Biochemist: The target is a DUF2624 family protein from an unclassified Allobacillus, possibly just one domain of it: MNVNYFHQYRVVRMCQHCWSYICIKGTDYRKVDYMIKQLVRMKLAQTSPKEIVQYSQRYNIPLSMSQSEQLLDFIHTKKIDPFSEKDRSLTFSYIEKNIGRQEAINAKKLLEKLAKEYNLEHLL

The starting design is a 90-residue minibinder: MSILALVLAQMDPEQLIEDLKEVVRIFEEEGPDEAKEKIREVIDKHLNPTEKAAEAMQDRNLKSLSLSDEELEEFKKSDGEFMDEIRSLQ

The predicted pose of the binder on its target:
Amino acid sequence: MNVNYFHQYRVVRMCQHCWSYICIKGTDYRKVDYMIKQLVRMKLAQTSPKEIVQYSQRYNIPLSMSQSEQLLDFIHTKKIDPFSEKDRSLTFSYIEKNIGRQEAINAKKLLEKLAKEYNLEHLL
Amino acid sequence: MSILALVLAQMDPEQLIEDLKEVVRIFEEEGPDEAKEKIREVIDKHLNPTEKAAEAMQDRNLKSLSLSDEELEEFKKSDGEFMDEIRSLQ
């Protein structure tokens, strides 16, 4: 019971965030593009270092737990917006300097592959 | 841009896009109250958001929208009213 109430509260809070942006910007706003960005930003905000390790290994960008913690700390401290080219460049430089150049290149290639595969290149 | 790629890899982008297109259709055809129900289902299905994560998303999104001072105050008012409604459900 209590877990279900906390879950519903969090879901309703997310609905408010999506609604608030739609209501504020009116009809000039692409609703699907907006909502995709919102959910991706939320997933970034809630992603744990363990999840980063799991997925990085799957996609040939092996990160240690320590590296994943540092990367997420960078993301949150700098308030990185994944849909900002400037912020993506900052993140690439961080990975190159603190993790490795090949890992940074592989992550960039993965993003390009996934964005093309799912027709999301226009969000970048 | 490793972090966006890893976030996308964690999500089911095809299903997410399909669900969000359904939200838009419901909003346009049935209205915002019905779309609110669908948004809830989509968020629950694809995410388990925490309150801290929701607040961080709000800050990033407001920043990306380049809102005027008046628009920011309208948003804060609407958010406060919405939170009061949620608290009344307890």
């Amino acid at each position: 019971m209590n877990v279900n109430y906390f879950h519903q509260y969090r879901v309703v809070r997310m609905c408010q965030h999506c609604w608030s942006y739609i209501c504020i910007k009116g009809t000039d706003y692409r609703k699907v593009d907006y909502m995709i960005k919102q959910l991706v930003r939320m997933k970034l905000a809630q992603t744990s270092p363990k999840e980063i390790v799991q997925y990085s290994q799957r996609y040939n960008i092996p990160l240690s737990m320590s590296q994943s913690e540092q990367l997420l700390d960078f993301i949150h401290t700098k308030k990185i917006d994944p849909f900002s080219e400037k912020d993506r460049s900052l993140t690439f430089s961080y990975i190159e300097k603190n993790i490795g150049r090949q890992e940074a290149i592989n992550a960039k290639k993965l993003l390009e592959k996934l964005a093309k595969e799912y027709n999301l290149e226009h969000l970048l | 841009m490793s972090i966006l790629a890893l976030v996308l890899a964690q999500m089911d982008p095809e299903q997410l896009i399909e669900d969000l297109k359904e939200v838009v259709r419901i909003f346009e055809e049935e209205g915002p109250d019905e779309a609110k129900e669908k948004i809830r289902e989509v968020i629950d299905k694809h995410l388990n958001p925490t309150e801290k994560a929701a607040e961080a998303m709000q800050d990033r999104n407001l920043k990306s929208l380049s809102l005027s001072d008046e628009e920011l105050e309208e948003f804060k008012k609407s958010d406060g009213e919405f939170m009061d409604e949620i608290r009344s459900l307890q």

How does it sit?

Structural biologist: Every structure and binding outcome here is computed, and none is measured. The binder's first helix lays Ile3, Leu4, Leu6 and Val7 against a largely hydrophobic target surface that includes Leu44, Ile52, Tyr55 and Leu111. Its second helix runs from target Tyr118 toward Met35 and Lys31, while its third and fourth helices meet the target helix carrying Gln38, Leu39 and Met42.

Biochemist: With that as the parent, what does S78A do?

Structural biologist: Binder Ser78, in the fifth helix, has no stable contact with the target. Predicted binding is weaker with alanine, and the complex cannot be modelled reliably. The contacts don't explain why.

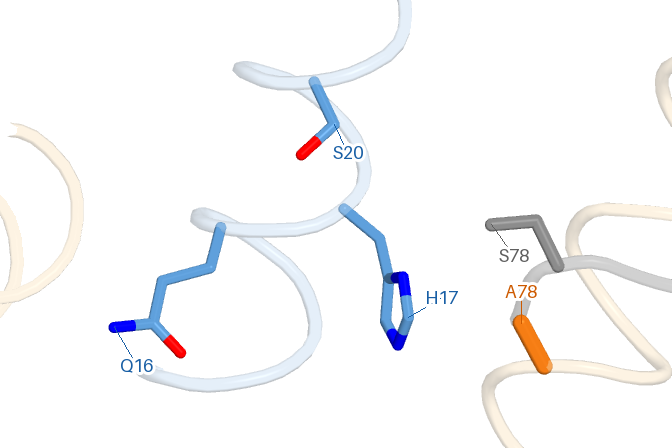
S78A near target Gln16, His17 and Ser20, with the old side chain gray, the new one orange and target residues blue. These views use one predicted model apiece and draw its polar contacts as dashes; the discussion ignores those that don't recur across predictions.

Biochemist: What about P13F?

Structural biologist: Binder Pro13, early in the second helix, rests against target Tyr118. Predicted binding is about the same, so the parent stays. Phenylalanine also reaches target Val40 and Leu120, but the binder shifts and its Pro49 and Met57 leave target Met42. The gains and losses may cancel.

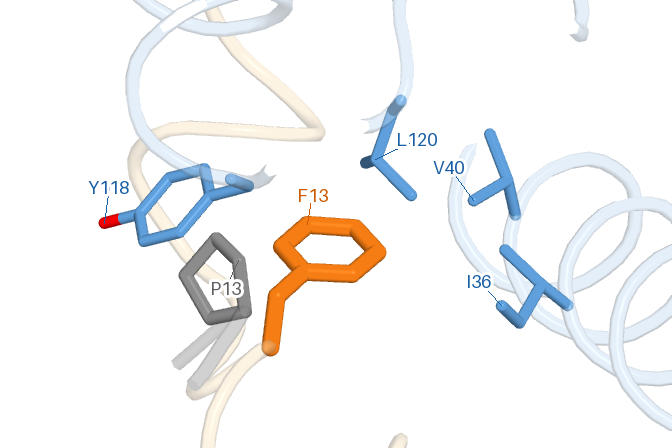
P13F with target Ile36, Val40, Tyr118 and Leu120.

Biochemist: And L47Y?

Structural biologist: Binder Leu47, in the third helix, nestles among target Leu39, Met42 and Lys43. The change is computed to be unfavorable, and the binder's placement becomes uncertain. Tyrosine's ring and hydroxyl may be too bulky or polar for this mostly aliphatic patch.

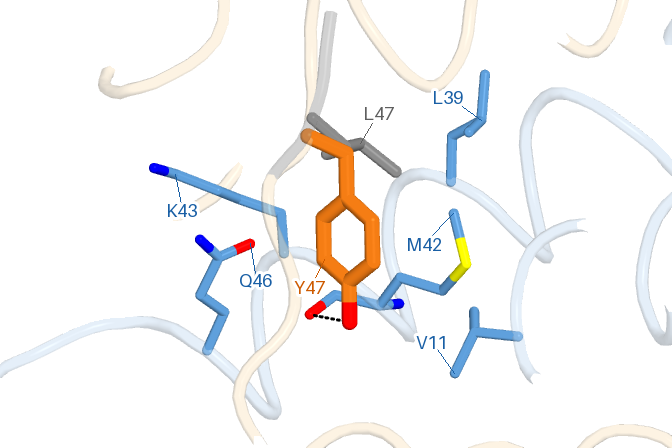
L47Y with target Val11, Leu39, Met42, Lys43 and Gln46.

Biochemist: How does M1W/M83Y fare?

Structural biologist: Met1, at the binder's tip, touches target Arg88 and Leu111, while Met83 in its fifth helix has no regular partner. The pair gives weaker predicted binding and no dependable arrangement. Either aromatic might be hard to accommodate, but their effects can't be separated.

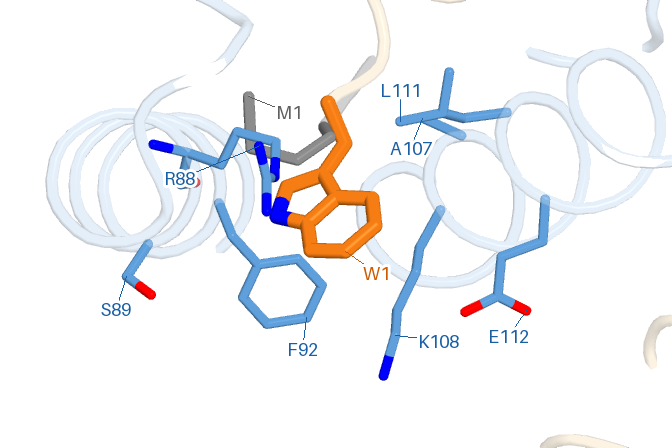
M1W amid target residues including Arg88, Phe92, Lys108 and Leu111.

Biochemist: What happens with L47A/A53S?

Structural biologist: Binder Leu47 sits on target Leu39, Met42 and Lys43, and Ala53 in the binder's fourth helix meets target Met42, Ala45 and Gln46. Together the changes are computed to be unfavorable, leaving the pose unresolved. Shortening one side chain and making the other polar could erode the hydrophobic cover over Met42.

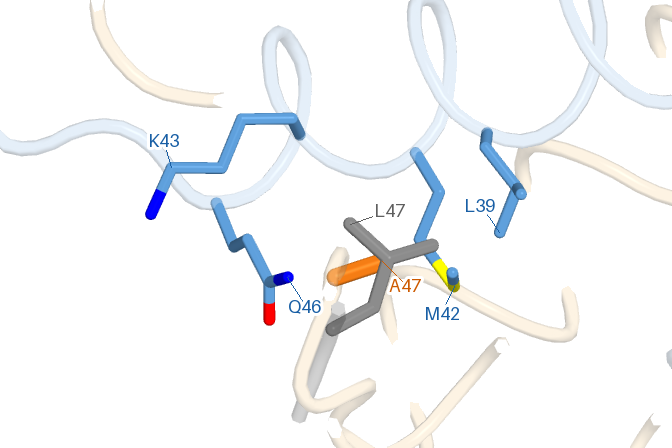
L47A with target Leu39, Met42, Lys43 and Gln46.

Biochemist: And I39P/L47Q?

Structural biologist: Both lie in the binder's third helix, where Ile39 only grazes target Trp19 and Leu47 covers the patch around target Met42. Predicted binding is much weaker, with no trustworthy pose. Proline may disrupt the helix, and glutamine puts an amide on a greasy surface. Either could be responsible.

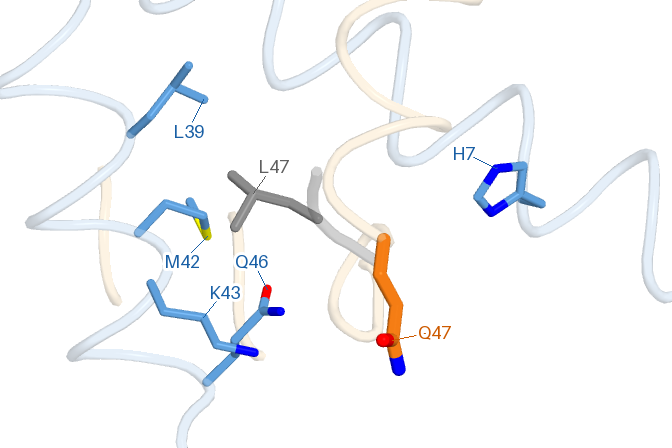
L47Q, laid onto the parent's pose, with target His7, Leu39, Met42, Lys43 and Gln46.

Biochemist: What does P13W give?

Structural biologist: The parent is still the starting design, with its Pro13 against target Tyr118. The change is computed to be roughly neutral and isn't kept. Tryptophan spans target Ile36, Val40, Tyr118 and Leu120, but the binder moves and sheds other contacts, including that of its Met11 with target Leu39. As with phenylalanine, local packing seems to be offset elsewhere.

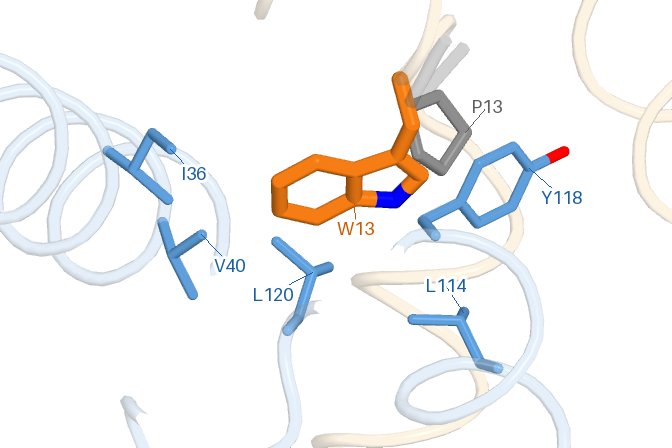
P13W with target Ile36, Val40, Leu114, Tyr118 and Leu120.

Biochemist: How about I39L?

Structural biologist: Binder Ile39 has just that glancing contact with target Trp19. Predicted binding is stronger with leucine, and this becomes the parent. In a shifted pose, the leucine meets target Cys15 and binder Ala35 meets target Trp19, though some other contacts lapse. Leucine branches farther from the backbone, which may suit both the helix and this nonpolar surface.

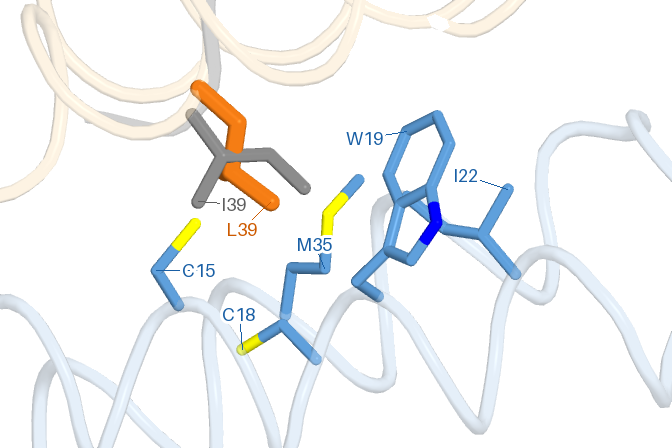
I39L with target Cys15, Cys18, Trp19, Ile22 and Met35.

Biochemist: What does L89W do on that parent?

Structural biologist: Leu89, near the end of the binder's fifth helix, makes no lasting target contact. Predicted binding hardly moves, so leucine stays. Tryptophan reaches target Tyr5 and Val12 as the pose adjusts, and it is unclear why that brings no benefit.

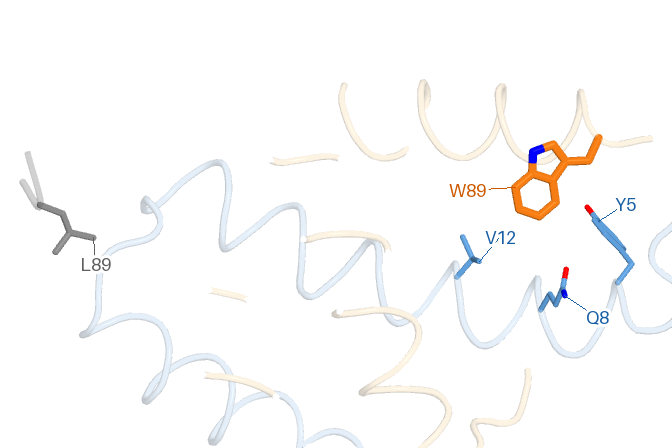
L89W, with the parent laid onto the new pose, beside target Tyr5, Gln8 and Val12.

Biochemist: And M57V?

Structural biologist: In this parent, Met57 of the binder's fourth helix has no consistent target partner. The round is computed to be about neutral, and methionine is retained. Valine touches target Met42 and the binder repositions, perhaps exchanging one comparable fit for another.

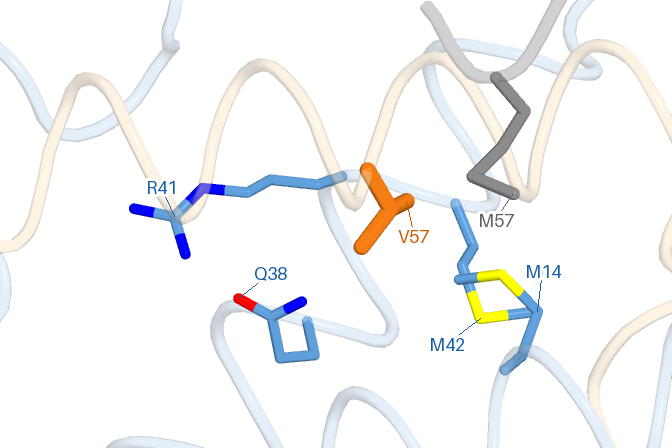
M57V, with the parent laid onto the new pose, beside target Met14, Gln38, Arg41 and Met42.

Biochemist: What about N61L?

Structural biologist: Binder Asn61, also in the fourth helix, hydrogen-bonds to target Gln38 and Arg41 in the starting design but holds no stable contact in the parent. The change is computed to be strongly favorable and is carried forward. Leucine settles against target Tyr34, Met35, Gln38 and Leu39. The binder shifts, giving up contacts with target Cys15 and Trp19 while its Pro49 and Met57 engage target Met42 and Leu39, respectively. Replacing an idle amide with a hydrophobic side chain probably anchors this arrangement.

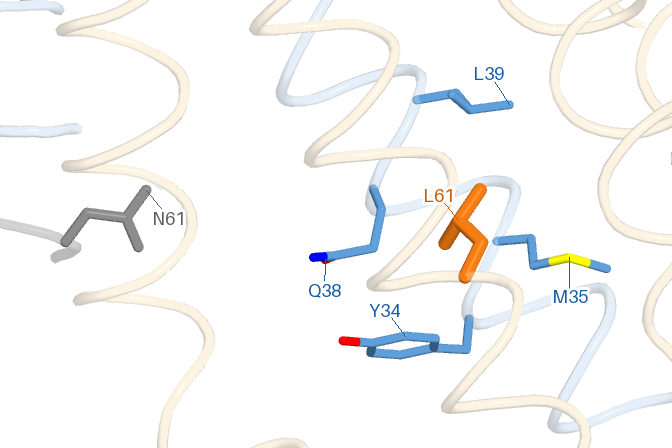
N61L, with the previous parent laid onto the new pose, beside target Tyr34, Met35, Gln38 and Leu39.

Biochemist: How does P13V/E14R fare?

Structural biologist: Binder Pro13 leans on target Tyr118, which binder Glu14 merely brushes. Predicted binding is stronger, so both changes join the parent. Both new residues contact Tyr118, and Arg14 forms a salt bridge with target Glu117. Swapping a negative charge for a positive one beside that glutamate plausibly helps, though this round can't apportion the credit.

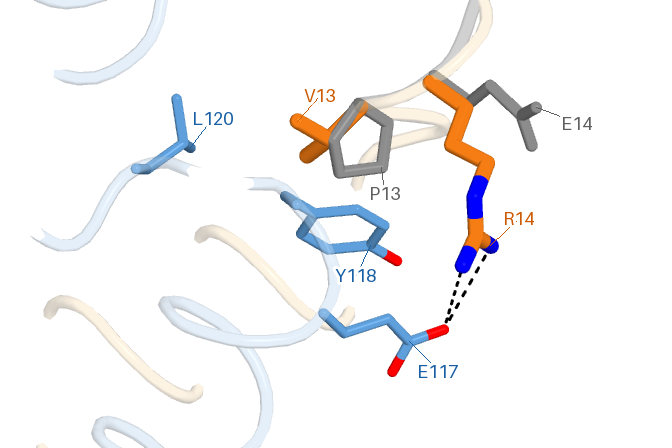
P13V/E14R with target Glu117, Tyr118 and Leu120.

Biochemist: What happens with L6A?

Structural biologist: Leu6, in the binder's first helix, fits against target Ile52, Tyr55 and Ser56. Alanine makes predicted binding far weaker. It only skims Ile52, so a methyl group probably leaves this site underfilled.

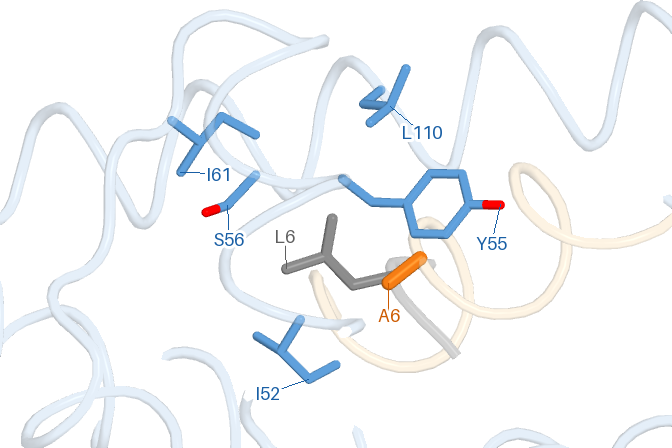
L6A with target Ile52, Tyr55, Ser56, Ile61 and Leu110.

Biochemist: And R14Y?

Structural biologist: Binder Arg14 lies along target Glu117 and Tyr118, pairing its charge with the glutamate. This change is computed to be highly unfavorable. In a shifted pose, tyrosine still touches Tyr118 and hydrogen-bonds to the backbone of Glu117, but the salt bridge is gone. That suggests the positive charge matters here.

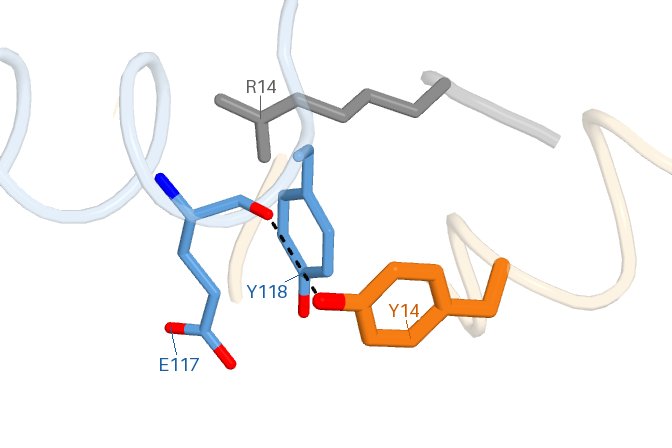
R14Y, with the parent laid onto the new pose, beside target Glu117 and Tyr118.

Biochemist: What does V7F do?

Structural biologist: Val7, in the binder's first helix, is tucked against target Lys43 and Leu44. Much weaker binding is predicted, and the binder can't be placed with confidence. The ring is probably too large for the space valine occupies.

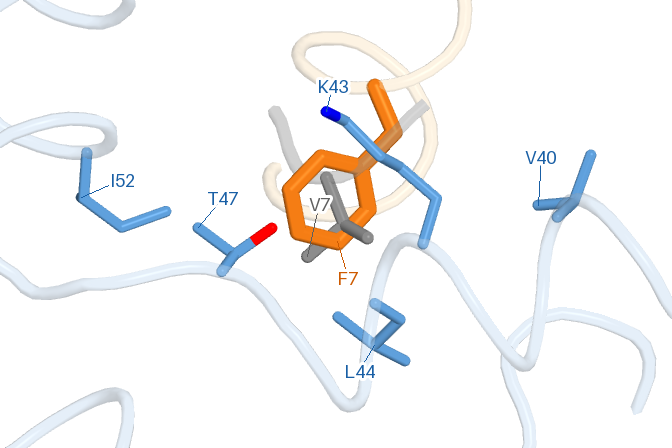
V7F with target Val40, Lys43, Leu44, Thr47 and Ile52.

Biochemist: How about I17M?

Structural biologist: Ile17, in the binder's second helix, contacts target Ile36. Predicted binding is essentially unchanged, and the parent stands. Methionine keeps the same partner, so either hydrophobic side chain appears to serve.

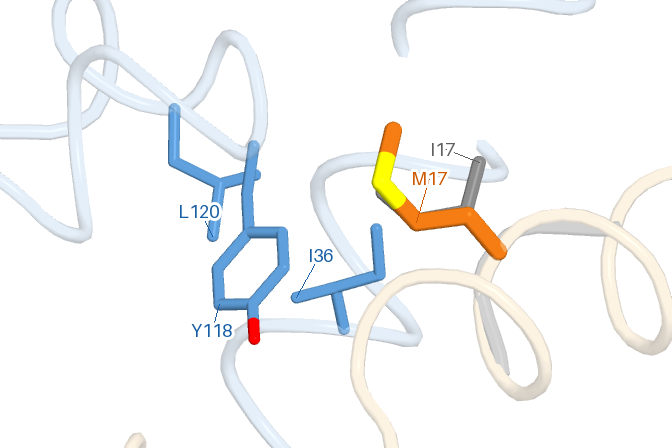
I17M with target Ile36, Tyr118 and Leu120.

Biochemist: Which design is best overall?

Structural biologist: The one carrying P13V/E14R/I39L/N61L: MSILALVLAQMDVRQLIEDLKEVVRIFEEEGPDEAKEKLREVIDKHLNPTEKAAEAMQDRLLKSLSLSDEELEEFKKSDGEFMDEIRSLQ

Its predicted binding is far stronger than the starting design's, and its interface is modelled with confidence. The binder's fifth helix now forms salt bridges from Asp69 and Glu73 to target Arg30, from Asp79 to target Arg41, and from Asp84 to target Lys79.

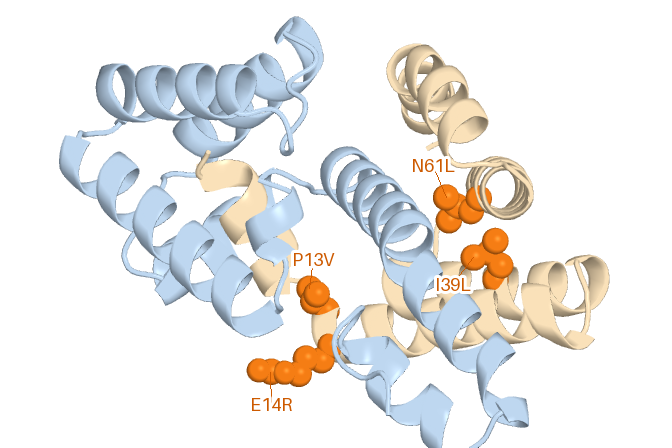
The whole final complex, with the target pale blue, the binder pale orange and side chains that differ from the start as orange spheres.

Biochemist: So what does this target want from a binder?

Structural biologist: The predictions favor well-fitted aliphatic side chains. On the binder, that means leucine at 6 against target Ile52 and Tyr55, compact valine at 7 beside target Leu44, leucine at 47 by target Met42, and leucine at 61 against target Tyr34, Met35 and Leu39. They also favor arginine at 14, facing target Glu117. Leucine at binder position 39 helps in an earlier pose, though its contact doesn't persist.

They argue against shrinking binder Leu6, putting aromatics at 7 or 47, or giving up the charge at 14. Extra aromatic contact at 13 or 89 brings no predicted gain, so shape and charge matching appear to count for more than added bulk.